The starting design is an antibody Fv set against a target identified as a regulatory protein. Its heavy and light variable domains meet a surface made of a short helix, strands and the loops beside them.

Target sequence: MKKNANPAATVAAWNSAYPAGTEVNYRSHRHATPKRTRTTTEAQVLGGHTAVVWLAGVSGCVALSHCEPA

Starting design: VH: EVQLVESGGGLVQPGGSLRLSCAASGFTFSDYNMNWVRQAPGKGLEWVSYIYKSGRFIYYADSVKGRFTISRDNAKNSLYLQMNSLRAEDTAVYYCARAGNSRDTILTMEHWGQGTLVTVSS VL: DIQLTQSPSSLSASVGDRVTITCQASQDVSYALNWYQQKPGKAPKLLIYDASRLHTGVPSRFSGSGSGTDFTFTISSLQPEDIATYYCQQTFSIKSLTFGGGTKVEIK

Predicted starting complex, target first:
Amino acid sequence: MKKNANPAATVAAWNSAYPAGTEVNYRSHRHATPKRTRTTTEAQVLGGHTAVVWLAGVSGCVALSHCEPA
Amino acid sequence: EVQLVESGGGLVQPGGSLRLSCAASGFTFSDYNMNWVRQAPGKGLEWVSYIYKSGRFIYYADSVKGRFTISRDNAKNSLYLQMNSLRAEDTAVYYCARAGNSRDTILTMEHWGQGTLVTVSS
Amino acid sequence: DIQLTQSPSSLSASVGDRVTITCQASQDVSYALNWYQQKPGKAPKLLIYDASRLHTGVPSRFSGSGSGTDFTFTISSLQPEDIATYYCQQTFSIKSLTFGGGTKVEIK
């Protein structure tokens, strides 16, 4: 199994492809019904470990891995 | 004080071209996403185009796609709209508008210029 | 594109009246809806963003509510300086930042 790039590389790749305001399908957990929303920020590294982004209509930041670009 | 001053409007024949400029001052231009919005005489607002603060991401309304080109020069604090193949329905006041730069305001149009009139007439 | 339908297209009310304007989106835009005021001969001015949040310096008589497809803008007590056209705008899709058709508000 290939390991993903570190959080900084994940953030850089996301920000290169997607501006703030990008439509996404968001799942709070694996089996959640996807919620169609948009990003309100660029992605960033939180706490040195986690690639995160903020979404319209969702409290707090979320993991980038929970967001699929629409 | 935030200021946006549009220029370059005027009378042009159908099929002609015109380049609009928006001079920005009183803020760090390169930190802000920018829009063009137009308003035909007596009509409502119509979004025309959007450019991301870096210039990397650009979007157009379907009505202008392929004919209009948005650009920015962050070193000169300037936003541009190149309008080609102009039609009568492009007649409008053209506003440049600056987004907010906080998480909640990045797609707002927080500040507007006073507009420049483009008239496309035979 | 996401279509926004404003109602009514125009209205006339007295000073002190409560004024309500609606905006309906053709698809779910979550809370991503702004309201603008445009006075005659002037550029538009942002009043409300994210459905209900007042922009800096906007008087508290202006308010907004709603989410999804149905949104409401209210002036709790109409003032003479509120004569304007009001526009909703969706910001859910960055690819098309659509405006509503506008609502003209006049004083009797």

Numbering runs sequentially along each chain. Binder residues are marked heavy or light, and unmarked residues belong to the target.

In CDR-H2, heavy Phe57 lies along Ser16 to Pro19, heavy Arg56 hydrogen bonds to Ser16, and heavy Tyr52 rests on Pro19 while hydrogen bonding to Glu42. In CDR-H3, heavy Arg103 lies against Thr40, Thr41 and Trp54, heavy Ile106 meets Ala20 and Thr40, and heavy Leu107 leans on Arg38. Light Asp50 forms a salt bridge with Arg38, light Phe92 covers Glu23, Arg36 and Thr37, and light Ile94 sits over Gly21.

Each trial makes one substitution in the parent, the best design so far, and is compared with it. All structures and binding effects here are computed, and none has been tested by experiment.

## Trial 1: light position 53

What does light Arg53Lys do in CDR-L2? It is predicted to be beneficial. The positive charge stays, and neither side chain makes lasting contact with the target. Heavy Tyr52 gains a hydrogen bond to the Ala20 backbone, but the contacts do not show how this substitution would cause that. Light Lys53 is carried forward.

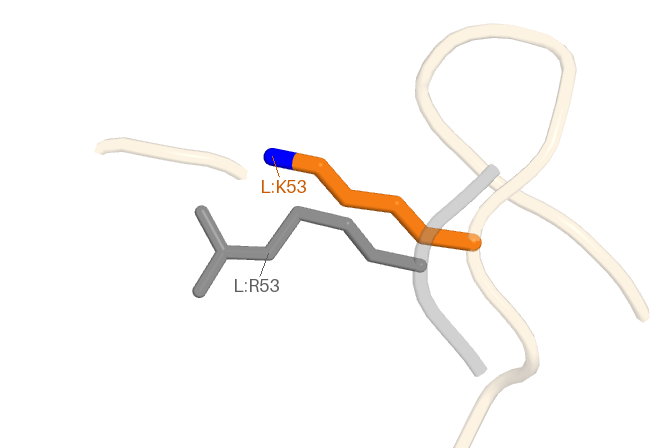
Light Arg53Lys, with the old side chain gray and the new one orange; target residues are blue in these close-ups, but none is near enough to appear here. Here and below, any dashes link polar atoms that lie close in one sampled model; the text goes by what most predictions agree on, which may be fewer bonds.

## Trial 2: light position 97

How does light Leu97Tyr fare in CDR-L3? Predicted binding is reduced. The leucine has no consistent target contact, and with tyrosine the complex cannot be modelled reliably. The larger ring might disturb the binder's own loops, though the contacts offer no explanation. The parent stays.

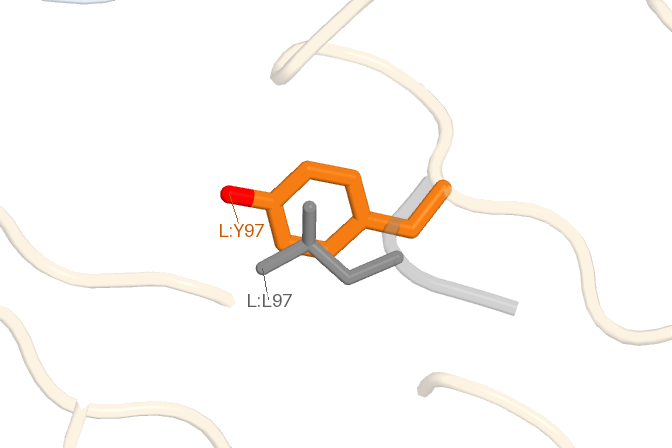
Light Leu97Tyr, with no target residue near enough to draw.

## Trial 3: heavy position 56

What happens with heavy Arg56His? The substitution is predicted to be neutral. The arginine rests against Ser16 in the target's helix and hydrogen bonds to its backbone, while the shorter histidine holds no regular contact. Those interactions seem to contribute little, and the parent keeps arginine.

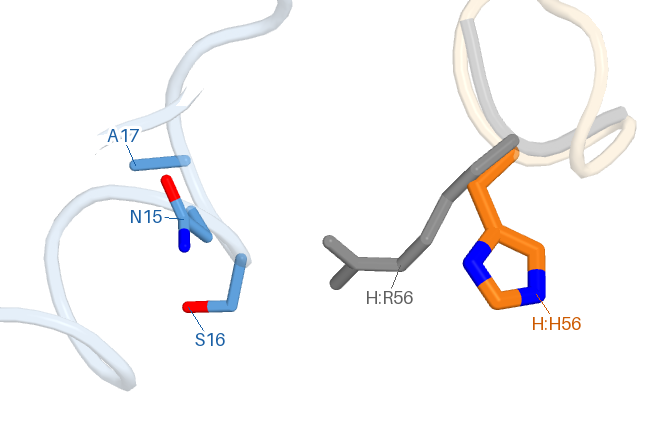
Heavy Arg56His beside Asn15, Ser16 and Ala17.

## Trial 4: heavy position 106

What is the effect of heavy Ile106Val? The modelled interface deteriorates sharply. Isoleucine fits against Ala20 and Thr40, whose methyl groups suit a nonpolar partner. Valine is only one carbon smaller, yet the variant has no dependable placement on the target. The extra reach may matter, but that is uncertain, and isoleucine stays.

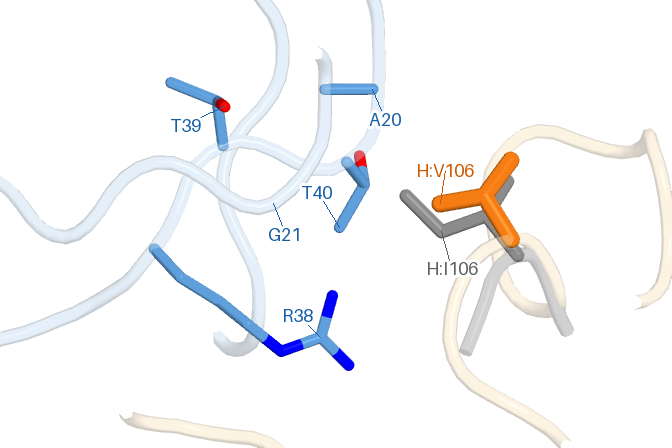
Heavy Ile106Val with Ala20, Gly21, Arg38, Thr39 and Thr40.

## Trial 5: light position 91

Does light Thr91Val change anything in CDR-L3? Predicted binding is essentially unchanged. The threonine hydrogen bonds to Arg38 through its backbone, whereas valine, similar in shape but without a hydroxyl, only grazes that residue. Neither the hydroxyl nor that bond appears decisive here. The parent is retained.

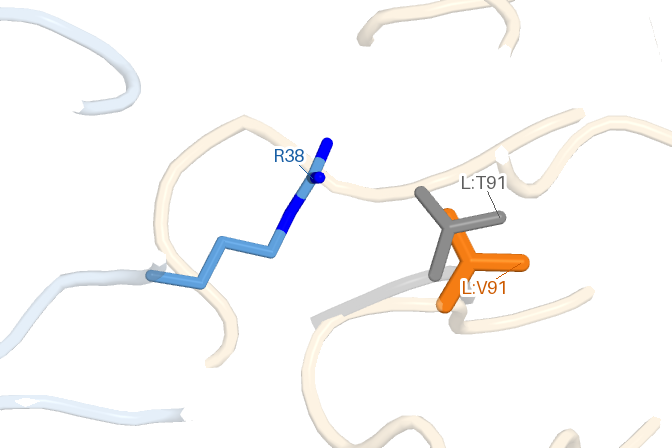
Light Thr91Val next to Arg38.

## Trial 6: heavy position 56

What does heavy Arg56Asn do? The modelled interaction is about as strong as before. Like histidine, asparagine gives up the contact and hydrogen bond with Ser16. Both results suggest that this position needs neither arginine's length nor its charge, although with nothing gained, arginine remains.

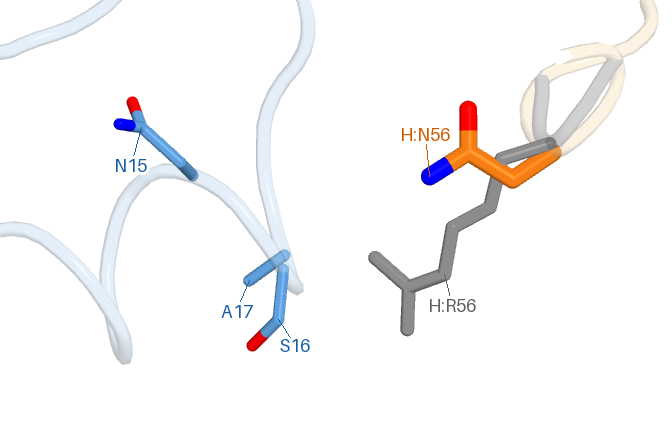
Heavy Arg56Asn near Asn15, Ser16 and Ala17.

## Trial 7: light position 91

How does light Thr91Asp compare? The modelled interface improves. Aspartate keeps the backbone hydrogen bond to Arg38 and adds a salt bridge, placing a negative carboxylate against the positive guanidinium. Since valine made no difference, charge is the likely source of the gain, which comes even as heavy Ile106 loses contact with Ala20 and Thr40. Light Asp91 joins the parent.

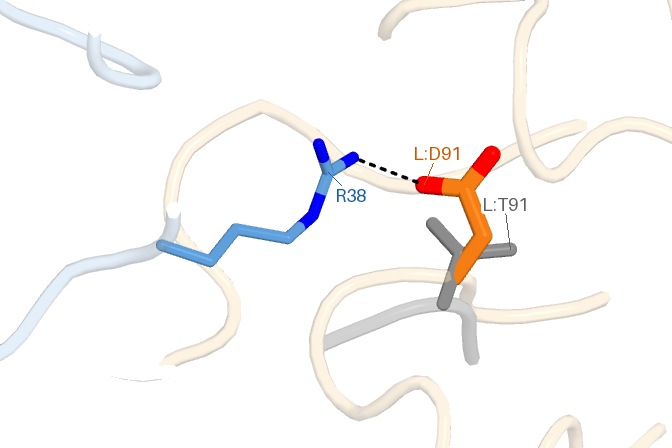
Light Thr91Asp alongside Arg38.

## Trial 8: heavy position 57

What follows from heavy Phe57Arg? It is predicted to be strongly deleterious. The phenyl ring lies against Ala17, Tyr18 and Pro19, and aromatic faces pair well with proline rings. With arginine, the model finds no convincing way to seat the binder. A flexible, charged chain is probably a poor match for this largely nonpolar patch, and phenylalanine stays.

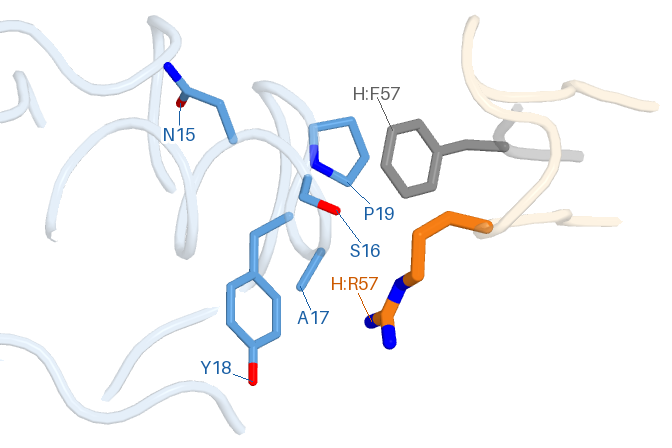
Heavy Phe57Arg with the target stretch from Asn15 to Pro19.

## Trial 9: light position 91

What about light Asp91Ile? The modelled interaction gets weaker. The backbone hydrogen bond to Arg38 survives, but isoleucine cannot form the salt bridge. Heavy Ile106 regains Ala20 and Thr40, while heavy Arg56 no longer rests on Ser16 and heavy Leu107 parts from Arg38. The result supports charge as the useful feature here, and the parent keeps aspartate.

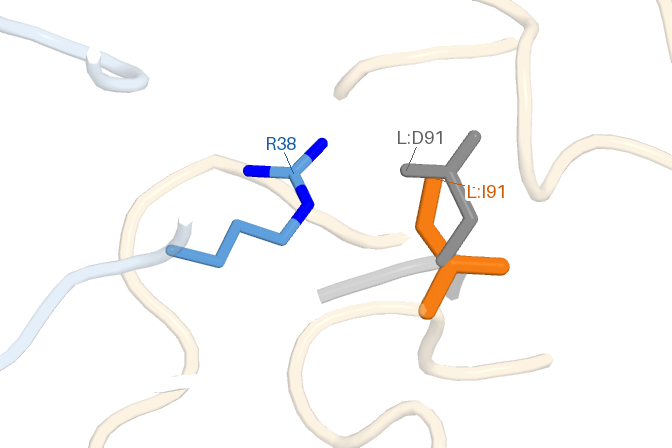
Light Asp91Ile beside Arg38.

## Trial 10: heavy position 107

How does heavy Leu107Pro play out in CDR-H3? Predicted binding is greatly reduced. Leucine leans on Arg38, but proline makes no lasting contact, and heavy Arg103 also loses Thr40 and Trp54. A new hydrogen bond from heavy Arg56 to Ser16 and a contact between light Phe92 and Arg38 do not compensate. Proline restricts the backbone and may reshape the loop. The substitution is dropped.

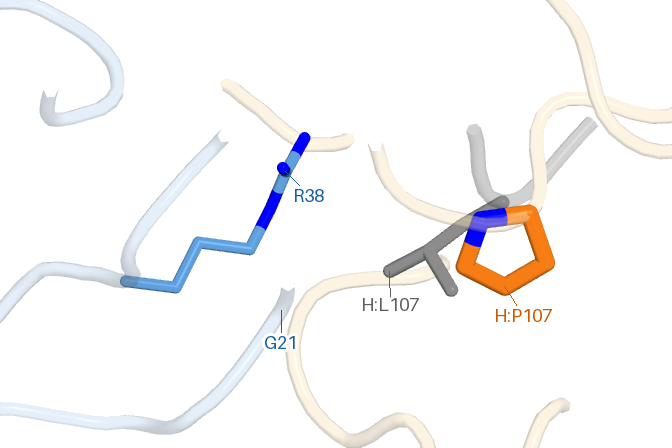
Heavy Leu107Pro with Gly21 and Arg38.

## Trial 11: heavy position 103

What does heavy Arg103Ile do? The modelled interface deteriorates badly. Arginine extends along Thr40, Thr41 and Trp54, and its flat, charged tip is a natural partner for a tryptophan ring. Isoleucine is shorter, branched and uncharged, and the variant's position on the target becomes uncertain. Lost reach or lost polarity could be responsible. Arginine is kept.

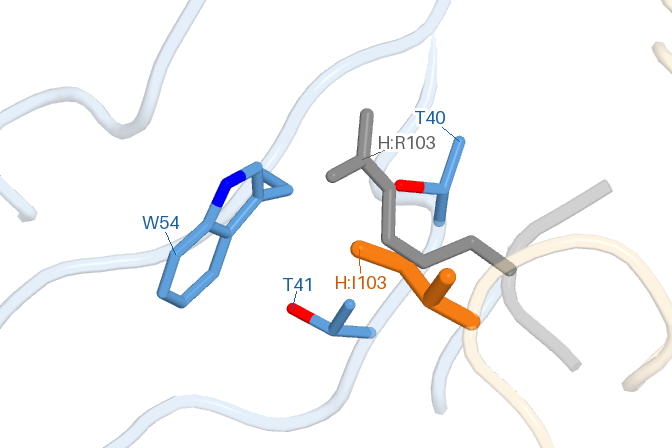
Heavy Arg103Ile near Thr40, Thr41 and Trp54.

## Trial 12: heavy position 103

And heavy Arg103Phe? The modelled interaction gets much weaker. The ring only brushes Thr40 and reproduces none of arginine's contact with Thr41 or Trp54. Elsewhere, heavy Arg56 stops resting on Ser16 and light Phe92 loses Arg36. A large, flat side chain is apparently not enough, so the parent stands.

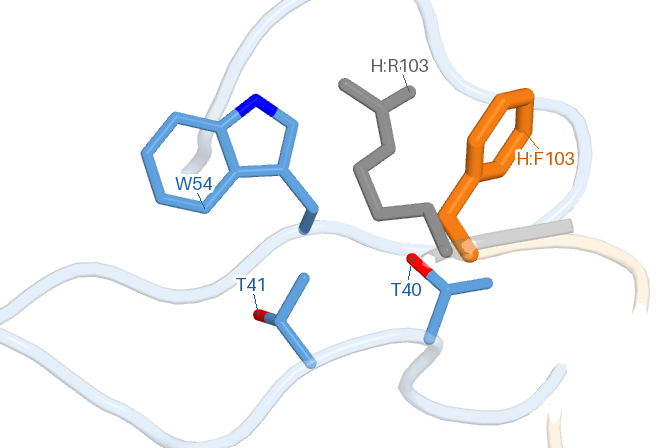
Heavy Arg103Phe with Thr40, Thr41 and Trp54.

## Trial 13: heavy position 107

What is the effect of heavy Leu107Ser? It is predicted to be neutral. Serine gives up the contact with Arg38, while heavy Phe57 picks up Ser16 and heavy Ile106 returns to Ala20 and Thr40. Because serine and proline both lose Arg38, proline's penalty more likely comes from its effect on the backbone. Leucine stays in the parent.

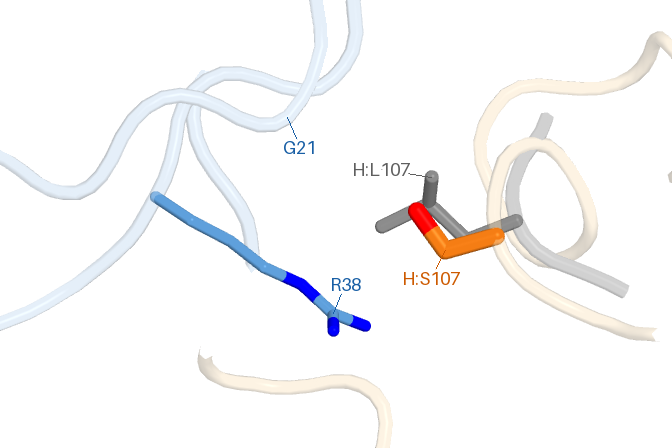
Heavy Leu107Ser near Gly21 and Arg38.

## Trial 14: heavy position 103

How does heavy Arg103Tyr fare? Predicted binding is sharply reduced. Tyrosine offers a polar hydroxyl on its ring, but the variant yields no trustworthy arrangement to replace arginine's fit along Thr40, Thr41 and Trp54. These results point to arginine's charge, its flexible reach or both, without separating them. The parent is unchanged.

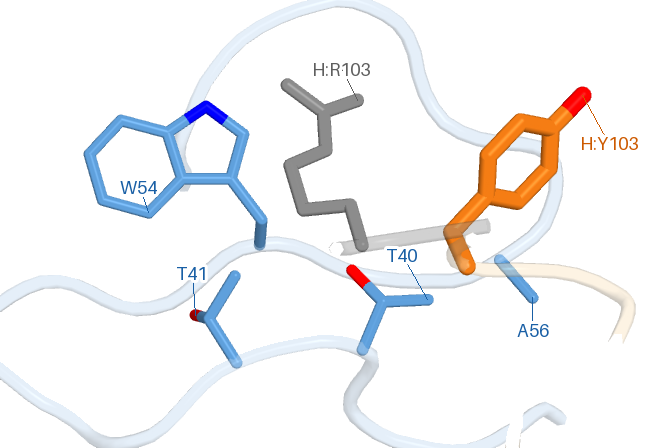
Heavy Arg103Tyr with Thr40, Thr41, Trp54 and Ala56.

## Trial 15: light position 32

What happens with light Ala32Leu in CDR-L1? The modelled interaction gets stronger. Alanine hardly reaches Arg38, whereas leucine settles against both Arg38 and Ala56. Neighbouring light Tyr31 also meets Ala56, and heavy Ile106 recovers Ala20 and Thr40. Leucine probably fills spare room with nonpolar surface, which suits both alanine and the hydrocarbon stem of arginine. Light Leu32 is carried forward.

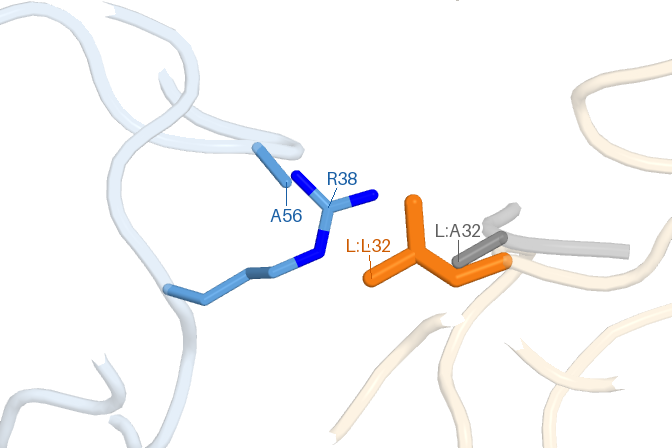
Light Ala32Leu with Arg38 and Ala56.

## Trial 16: heavy position 57

What does heavy Phe57Tyr do? The substitution is predicted to be deleterious. Tyrosine keeps Ala17 and Pro19 and adds a hydrogen bond to the Ser16 backbone, but it loses Tyr18, and heavy Tyr52 loses its bond to the Ala20 backbone. The hydroxyl may pull the ring out of its preferred fit. Phenylalanine is retained.

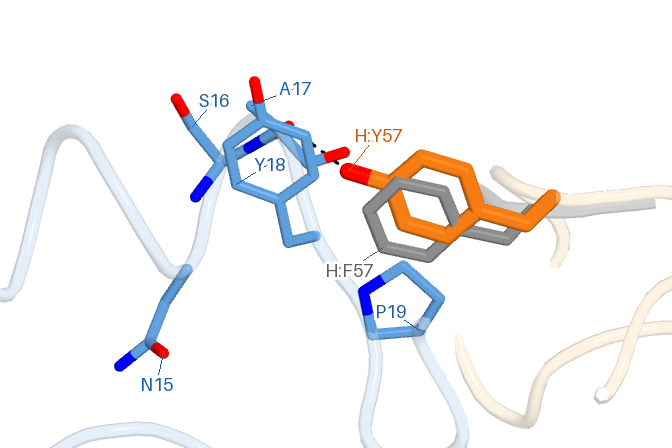
Heavy Phe57Tyr beside the target residues from Asn15 to Pro19.

## Trial 17: light position 32

How does light Leu32Phe compare? The modelled interface deteriorates markedly. Phenylalanine still contacts Arg38 and Ala56, and the only loss is the contact between light Tyr31 and Ala56. That hardly explains so large a drop, though the rigid ring may crowd a space that fits leucine. The parent keeps leucine.

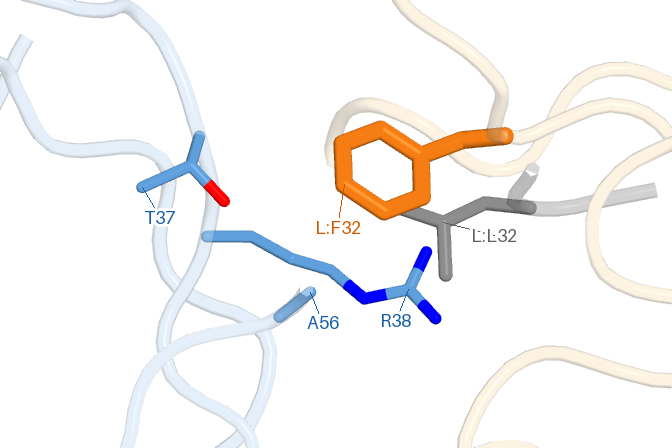
Light Leu32Phe with Thr37, Arg38 and Ala56.

## Trial 18: heavy position 52

What comes of heavy Tyr52Val? Predicted binding is about the same. Tyrosine rests on Pro19 and Glu42 and hydrogen bonds to Glu42 and the Ala20 backbone, while valine merely skims Pro19. The contacts do not explain why losing so much costs so little, a reminder that a well-connected residue can still be replaceable. The parent stays.

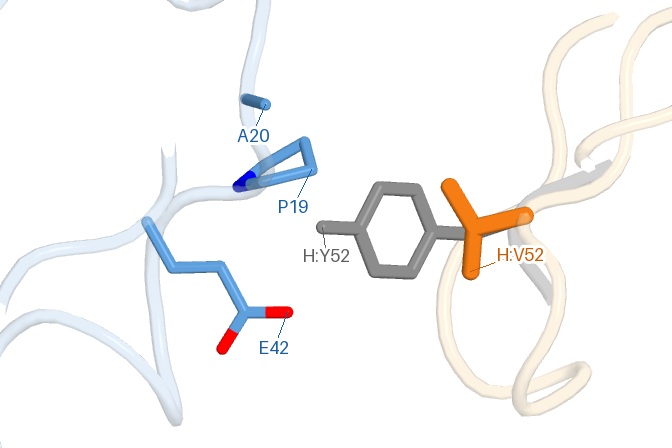
Heavy Tyr52Val with Pro19, Ala20 and Glu42.

## The resulting design

The best design carries light Arg53Lys + light Thr91Asp + light Ala32Leu, with the heavy chain unchanged. Its predicted binding is much improved over the start, and its interface is modelled with moderate confidence. In that model, light Tyr31 also lies against Ala56 and Gly57 and hydrogen bonds to the Gly57 backbone.

Final design: VH: EVQLVESGGGLVQPGGSLRLSCAASGFTFSDYNMNWVRQAPGKGLEWVSYIYKSGRFIYYADSVKGRFTISRDNAKNSLYLQMNSLRAEDTAVYYCARAGNSRDTILTMEHWGQGTLVTVSS VL: DIQLTQSPSSLSASVGDRVTITCQASQDVSYLLNWYQQKPGKAPKLLIYDASKLHTGVPSRFSGSGSGTDFTFTISSLQPEDIATYYCQQDFSIKSLTFGGGTKVEIK

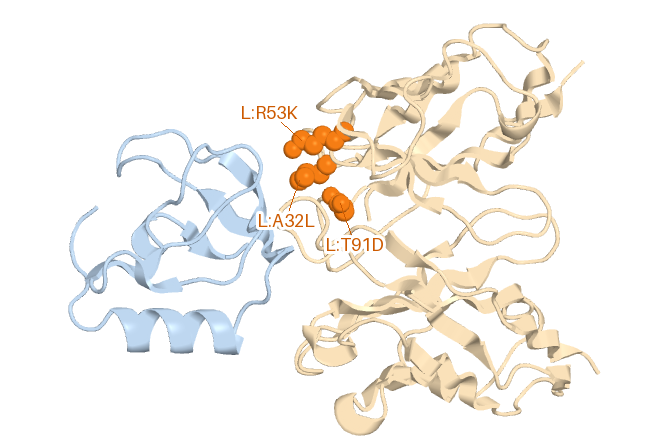
The whole final complex, with the target pale blue, the binder pale orange and the side chains that differ from the start as orange spheres.

## What this target wants

The predictions favor keeping phenylalanine at heavy 57 against Ala17 to Pro19, arginine at heavy 103 along Thr40, Thr41 and Trp54, and isoleucine at heavy 106 near Ala20 and Thr40. The last is less well understood, since its contacts come and go among well-performing designs.

Around Arg38, they favor a negative charge at light 91 and a medium-sized aliphatic side chain, leucine, at light 32. Lysine is preferred to arginine at light 53 for reasons that remain unclear. Heavy 52, 56 and 107 tolerate certain smaller residues, while light Tyr31, Phe92 and Ile94 contact the target but were not varied.

The models argue against proline at heavy 107, valine at heavy 106, isoleucine or an aromatic ring at heavy 103, and arginine or tyrosine at heavy 57. On the light chain, they disfavor phenylalanine at 32, tyrosine at 97, and trading the aspartate at 91 for an uncharged side chain.